# Side chains at the interface: a minibinder for a MerR-like protein

Our target is a MerR-like DNA binding protein from Pedobacter: MENELITIRDYCVNYAIDPSFIQALEESGLIVLTIIDGNKFLHFEQLMEMDRYVHFHYDLEINIEGIDAIMNLLQKVKHMQHEIEHLKTHIHIHEGH

Our starting design is a minibinder of 64 residues: SKELFYDMRGILSMFKNKGKGDADLVDSLLSSVDIGIADDNFRQTEEFENLVNSVADLLEEVLQ

Let's begin with the site, which is mostly helical. The target offers a hydrophobic strip that includes Ile70, Leu73, Leu74, Met80 and Ile84, bordered by lysines and preceded by a short loop at Glu61 and Ile62. The binder lays its first and third helices along it.

All the structures and binding changes here are computed, and none is confirmed by measurement. Each round makes one or two replacements in the best design so far, which we call the parent.

## Round 1: N53E

When N53E is applied, predicted binding should persist about unchanged. In the binder's third helix, Asn53 forms a hydrogen bond with target Gln81, whereas the longer glutamate only grazes it. Elsewhere, binder Leu4 and Ala56 each gain a contact, while Phe15 and Phe48 each lose one. These shifts may offset one another, and we keep the parent.

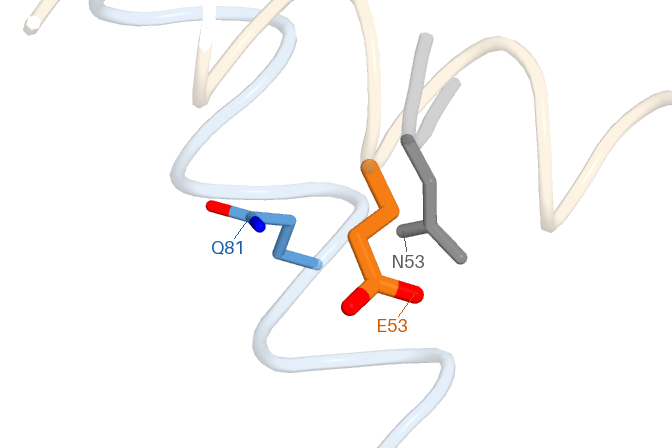
N53E beside target Gln81, with the old side chain in gray, the new one in orange and the target in blue. In every panel, a dashed line is a polar contact in that particular model; the text follows the consensus of the predictions, so the two can differ.

## Round 2: N53D

Carrying N53D, the modelled complex appears about as stable as the parent's. Aspartate has nearly the shape of asparagine and keeps the hydrogen bond to target Gln81. The added charge seems to bring nothing, so Asn53 stays.

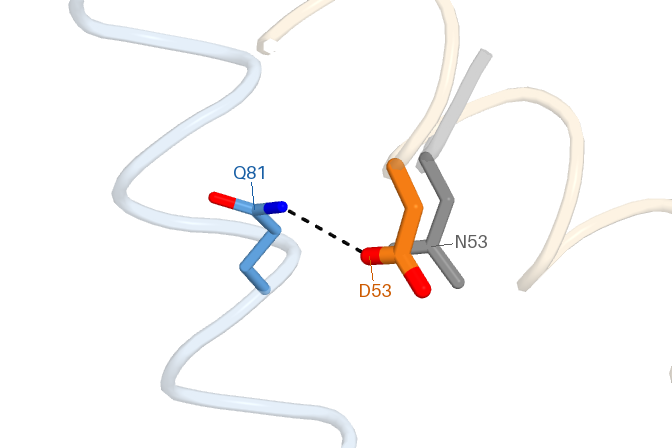
N53D next to target Gln81.

## Round 3: V62I

By computation, V62I appears to be neutral. Near the end of the binder's third helix, Val62 only brushes target Leu60. Isoleucine also reaches target His55 and Phe56, but all three contacts are faint, perhaps too faint to matter. We keep valine.

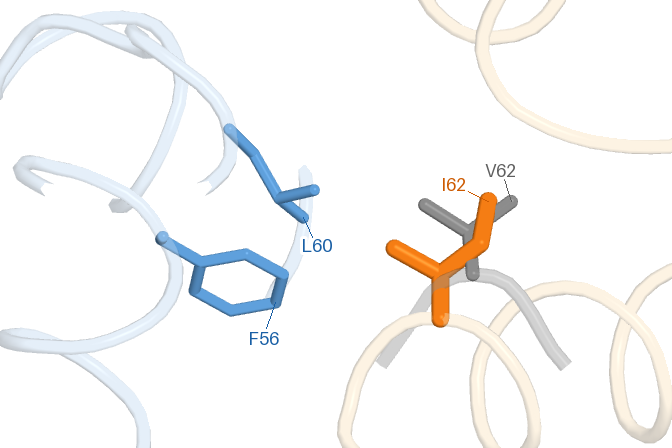
V62I with target Phe56 and Leu60.

## Round 4: K20I

The K20I variant is predicted to bind more strongly. Lys20, in a binder loop, hardly reaches target Leu60, while isoleucine settles against it. Binder Met14 also picks up target Ile62. The likely reason for the gain is that a branched hydrocarbon suits this nonpolar patch better than a flexible chain whose charged tip prefers water. This variant becomes the parent.

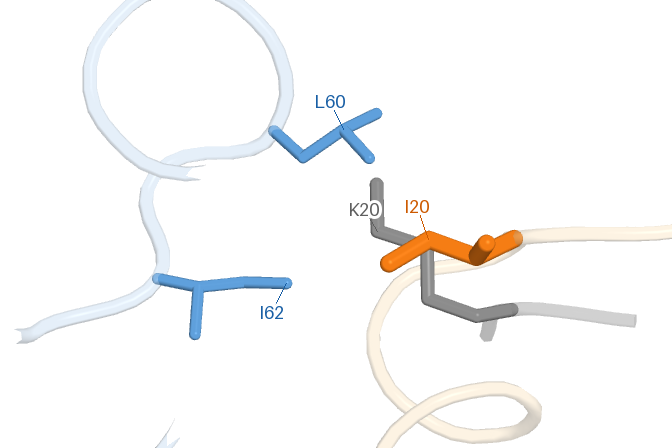
K20I with target Leu60 and Ile62.

## Round 5: I11L and E49F

According to the structural model, I11L with E49F decreases binding to the target. In the binder's first helix, Ile11 rests against target Ala69, Ile70 and Leu73, and the differently branched leucine loses Ala69. In the third helix, Phe49 still meets target Ile84 but cannot make glutamate's salt bridge to target Lys88. Binder Phe48 also slips off Ile84. Either replacement could be responsible, and neither goes forward.

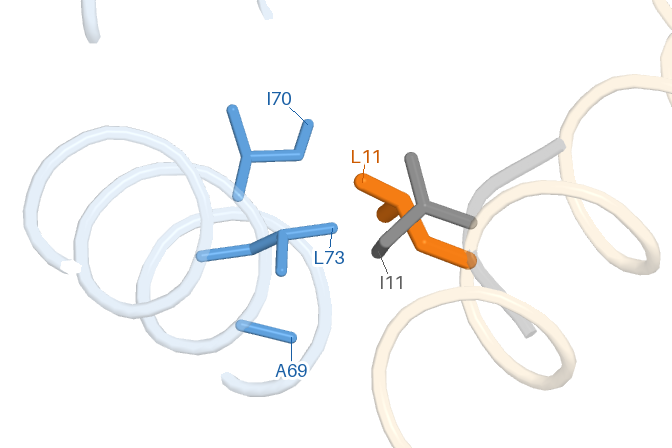
I11L among target Ala69, Ile70 and Leu73.

## Round 6: E3D and I11V

Under E3D and I11V, computed binding is improved. Both sit in the binder's first helix. The shorter Asp3 gives up the salt bridge from Glu3 to target Lys76, while Val11 keeps all three of isoleucine's partners. Meanwhile binder Leu4 gains target Met80, binder Met14 gains target Gly66, and binder Val55 gains target Leu73.

Smaller side chains may let the helices seat better, though we cannot divide the credit. Both replacements enter the parent.

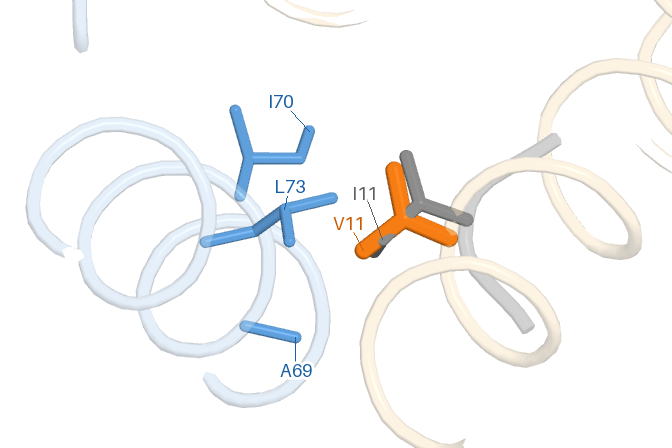
I11V among target Ala69, Ile70 and Leu73.

## Round 7: L63A

When L63A is applied, the modelled interaction should strengthen. At the end of the binder's third helix, Leu63 leans on target Phe56. Alanine keeps that contact and adds target Arg52. Nearby, binder Glu60 gains a salt bridge to that arginine and a contact with target Leu74, and the backbone of binder Val62 now hydrogen bonds to target His55.

Why would less side chain give more contact? Plausibly, leucine's bulk holds this end of the helix away. We carry Ala63 forward.

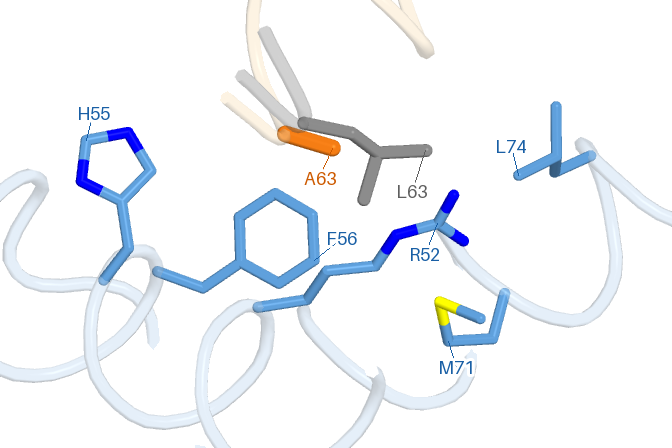
L63A with target Arg52, His55, Phe56, Met71 and Leu74.

## Round 8: F15M

With F15M, the complex is predicted to be about as stable as the parent's. Phe15, in the binder's first helix, lies against target Ile70, but methionine finds no lasting partner. Binder Leu4 and Met14 also lose target Met80 and Gly66, respectively. The contacts don't explain why this costs so little. Phe15 stays.

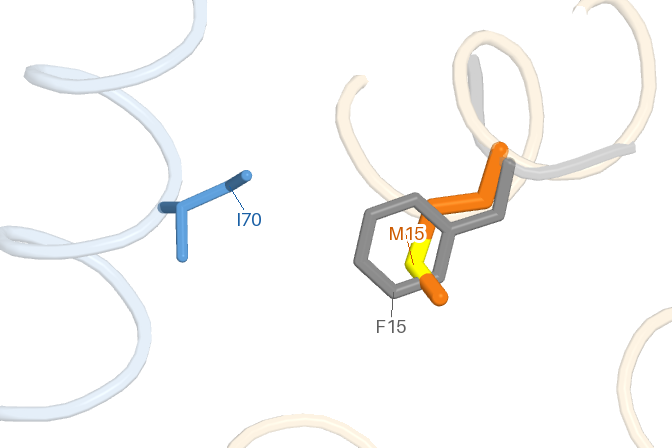
F15M beside target Ile70.

## Round 9: Q44T and E46Y

In the calculation, Q44T with E46Y appears to be neutral. Binder position 44 is in a loop and position 46 is in the third helix. Neither engages the target consistently, before or after, which probably explains the result. The parent stands.

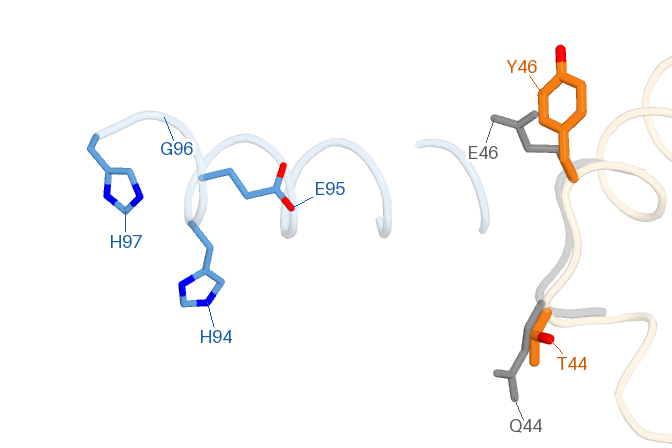
Q44T and E46Y with target His94, Glu95, Gly96 and His97.

## Round 10: A63S

The A63S variant is expected to bind about as strongly as the parent. Serine meets target Arg52 and Phe56 just as alanine does. Taken with the leucine comparison, this suggests that small size matters more here than polarity. We retain alanine.

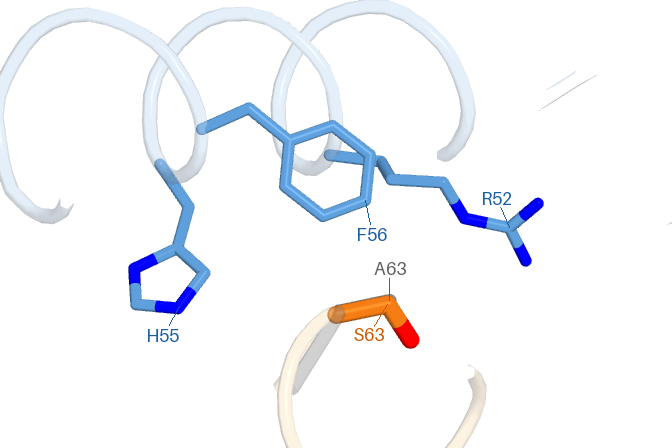
A63S with target Arg52, His55 and Phe56.

## Round 11: D7L

According to the model, D7L leaves binding essentially unaffected. Asp7, in the binder's first helix, forms a salt bridge with target Lys76. Leucine instead nestles among target Ala69, Asn72, Leu73 and Lys76, while binder Leu4 loses target Met80. This looks like an even trade of charge pairing for packing, and Asp7 remains.

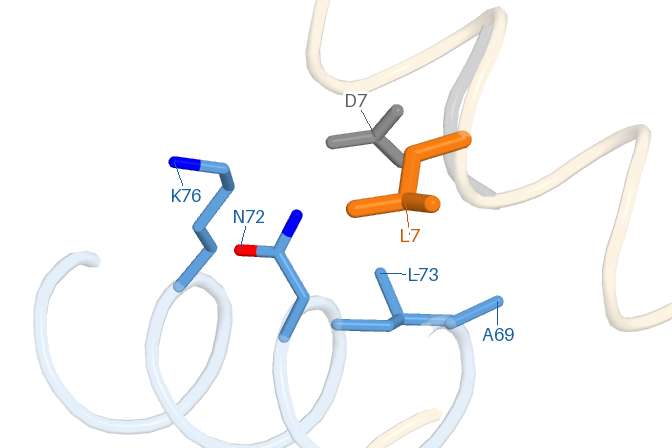
D7L with target Ala69, Asn72, Leu73 and Lys76.

## Round 12: M14S

Predicted binding under M14S is preserved. From the binder's first helix, Met14 spans target Ile62, Gly66 and Ile70. The short serine holds none of them, and binder Lys18 loses its contact with Ile62 as well. You might expect a penalty, and the contacts don't account for its absence. We stay with methionine.

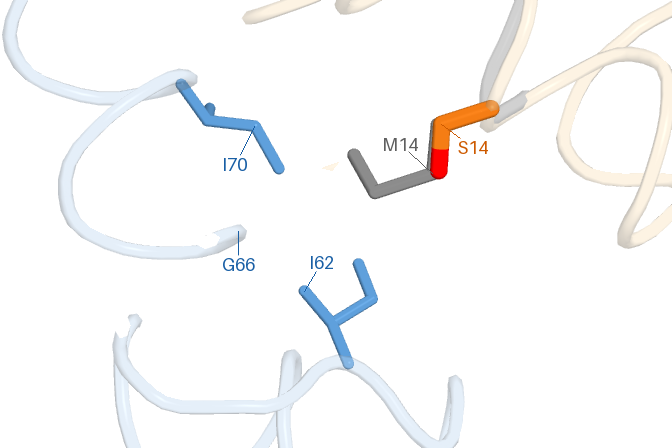
M14S with target Ile62, Gly66 and Ile70.

## Round 13: L59I and E60S

When L59I and E60S are applied, computed binding should hold about steady. In the binder's third helix, Ile59 keeps leucine's contacts with target Leu73 and Leu74. Ser60 loses both the salt bridge to target Arg52 and the contact with Leu74, and binder Val55 and Ala56 let go of target Val77. Nothing in the contacts obviously compensates. We adopt neither replacement.

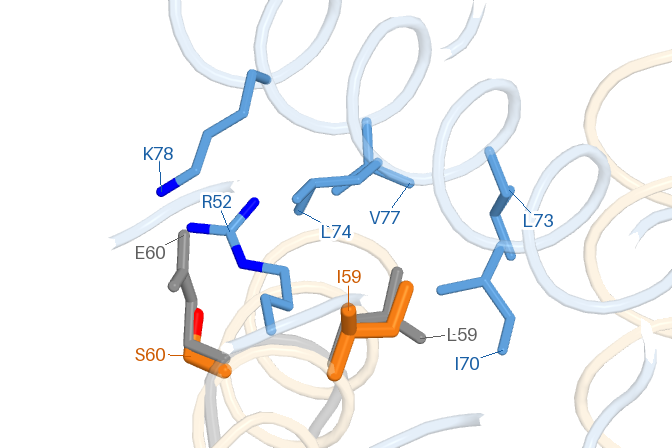
L59I and E60S with target Arg52, Ile70, Leu73, Leu74, Val77 and Lys78.

## Round 14: T45S

Carrying T45S, the modelled complex appears to match the parent's stability. The replacement removes a methyl group from a binder loop, where neither residue makes a persistent contact with the target. Thr45 stays.

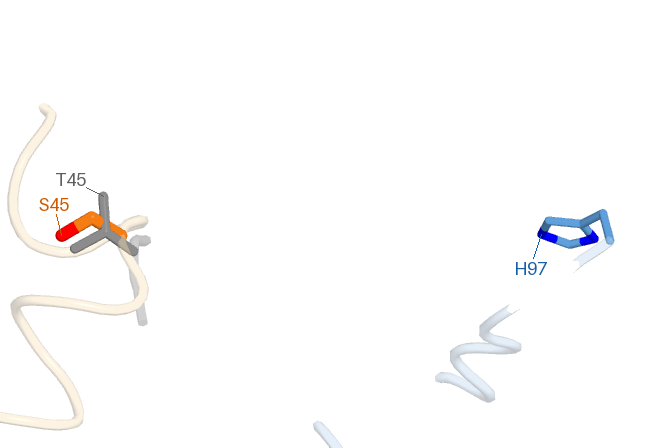
T45S with target His97.

## Round 15: E60I

By prediction, E60I appears to be neutral. Isoleucine at binder position 60 cannot form the salt bridge to target Arg52, and it only skims target Leu74 and Lys78. As in round 13, that bridge seems dispensable, so it is unlikely to be the whole explanation for the gain with L63A. The parent keeps Glu60.

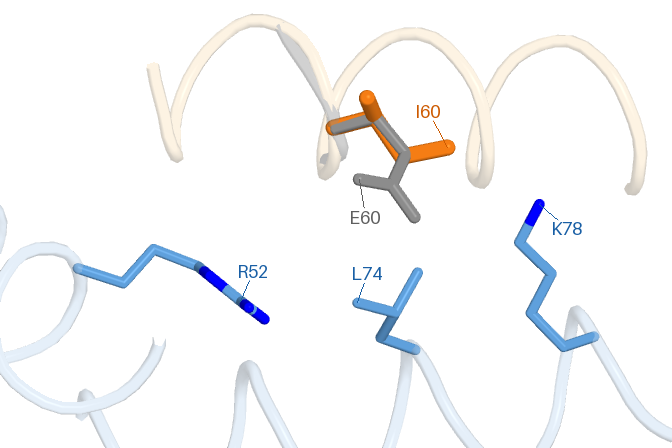
E60I with target Arg52, Leu74 and Lys78.

## Round 16: V62T

In the model, the V62T variant probably binds about as strongly as the parent. Threonine keeps the hydrogen bond to target His55 and adds contact with target Phe56. That bond comes from the binder's backbone, which may be why a similarly shaped but more polar side chain is tolerated. Valine remains.

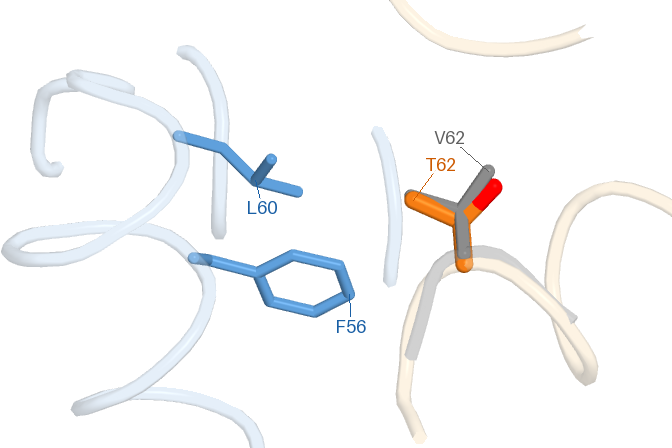
V62T with target Phe56 and Leu60.

## Round 17: Q44T

According to the structural model, Q44T alone leaves binding much as it is. Neither glutamine nor threonine at this binder loop position holds on to the target, in agreement with round 9. The parent is unchanged.

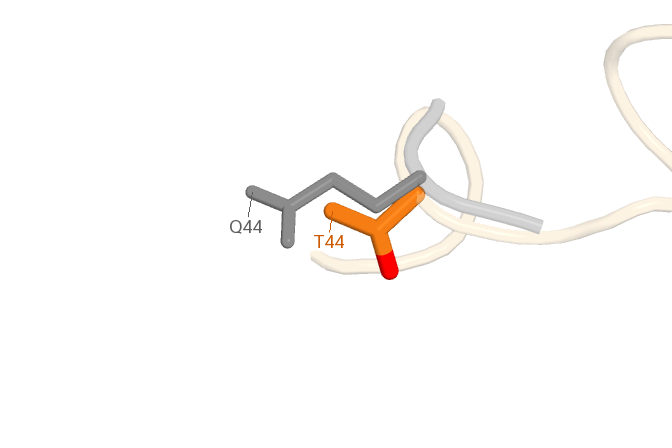
Q44T, with no target residue near enough to draw.

## What this target wants from a binder

The best design overall is the variant from round 7, carrying E3D, I11V, K20I and L63A. It is predicted to bind far better than the start, and its interface is modelled with confidence.

Here is its sequence: SKDLFYDMRGVLSMFKNKGIGDADLVDSLLSSVDIGIADDNFRQTEEFENLVNSVADLLEEVAQ

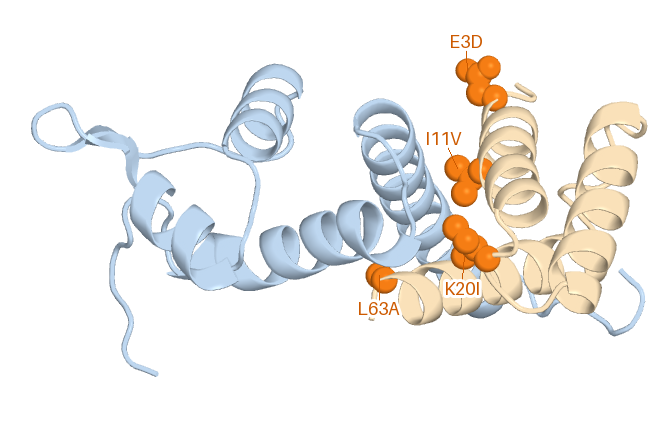
The whole final complex, with the target in pale blue, the binder in pale orange and the side chains that differ from the start as orange spheres.

So what should you take away? The predictions favor a binder that covers the target's hydrophobic strip with two nonpolar helix faces. Binder Met8 and Val11 meet target Leu73 from the first helix, while binder Phe48, Val52, Val55, Ala56 and Leu59 follow the strip from target Ile84 back to Leu73. Most of these positions are never varied, so their role is inferred from contacts alone.

The clearest preferences are for a hydrophobic side chain at binder position 20, facing target Leu60 and Ile62, and a small one, alanine or serine, at position 63, facing target Arg52 and Phe56. Binder Val11 is favored in company with Asp3. Binder positions 7, 14, 15, 53, 60 and 62 tolerate the replacements tried, and the changes at 44 to 46 offer no gain.

The predictions argue against lysine at binder position 20, a bulky leucine at 63, and the pairing of Leu11 with Phe49, which gives up both packing and the salt bridge to target Lys88. On this surface, they favor side chains sized to let their neighbors reach the target too.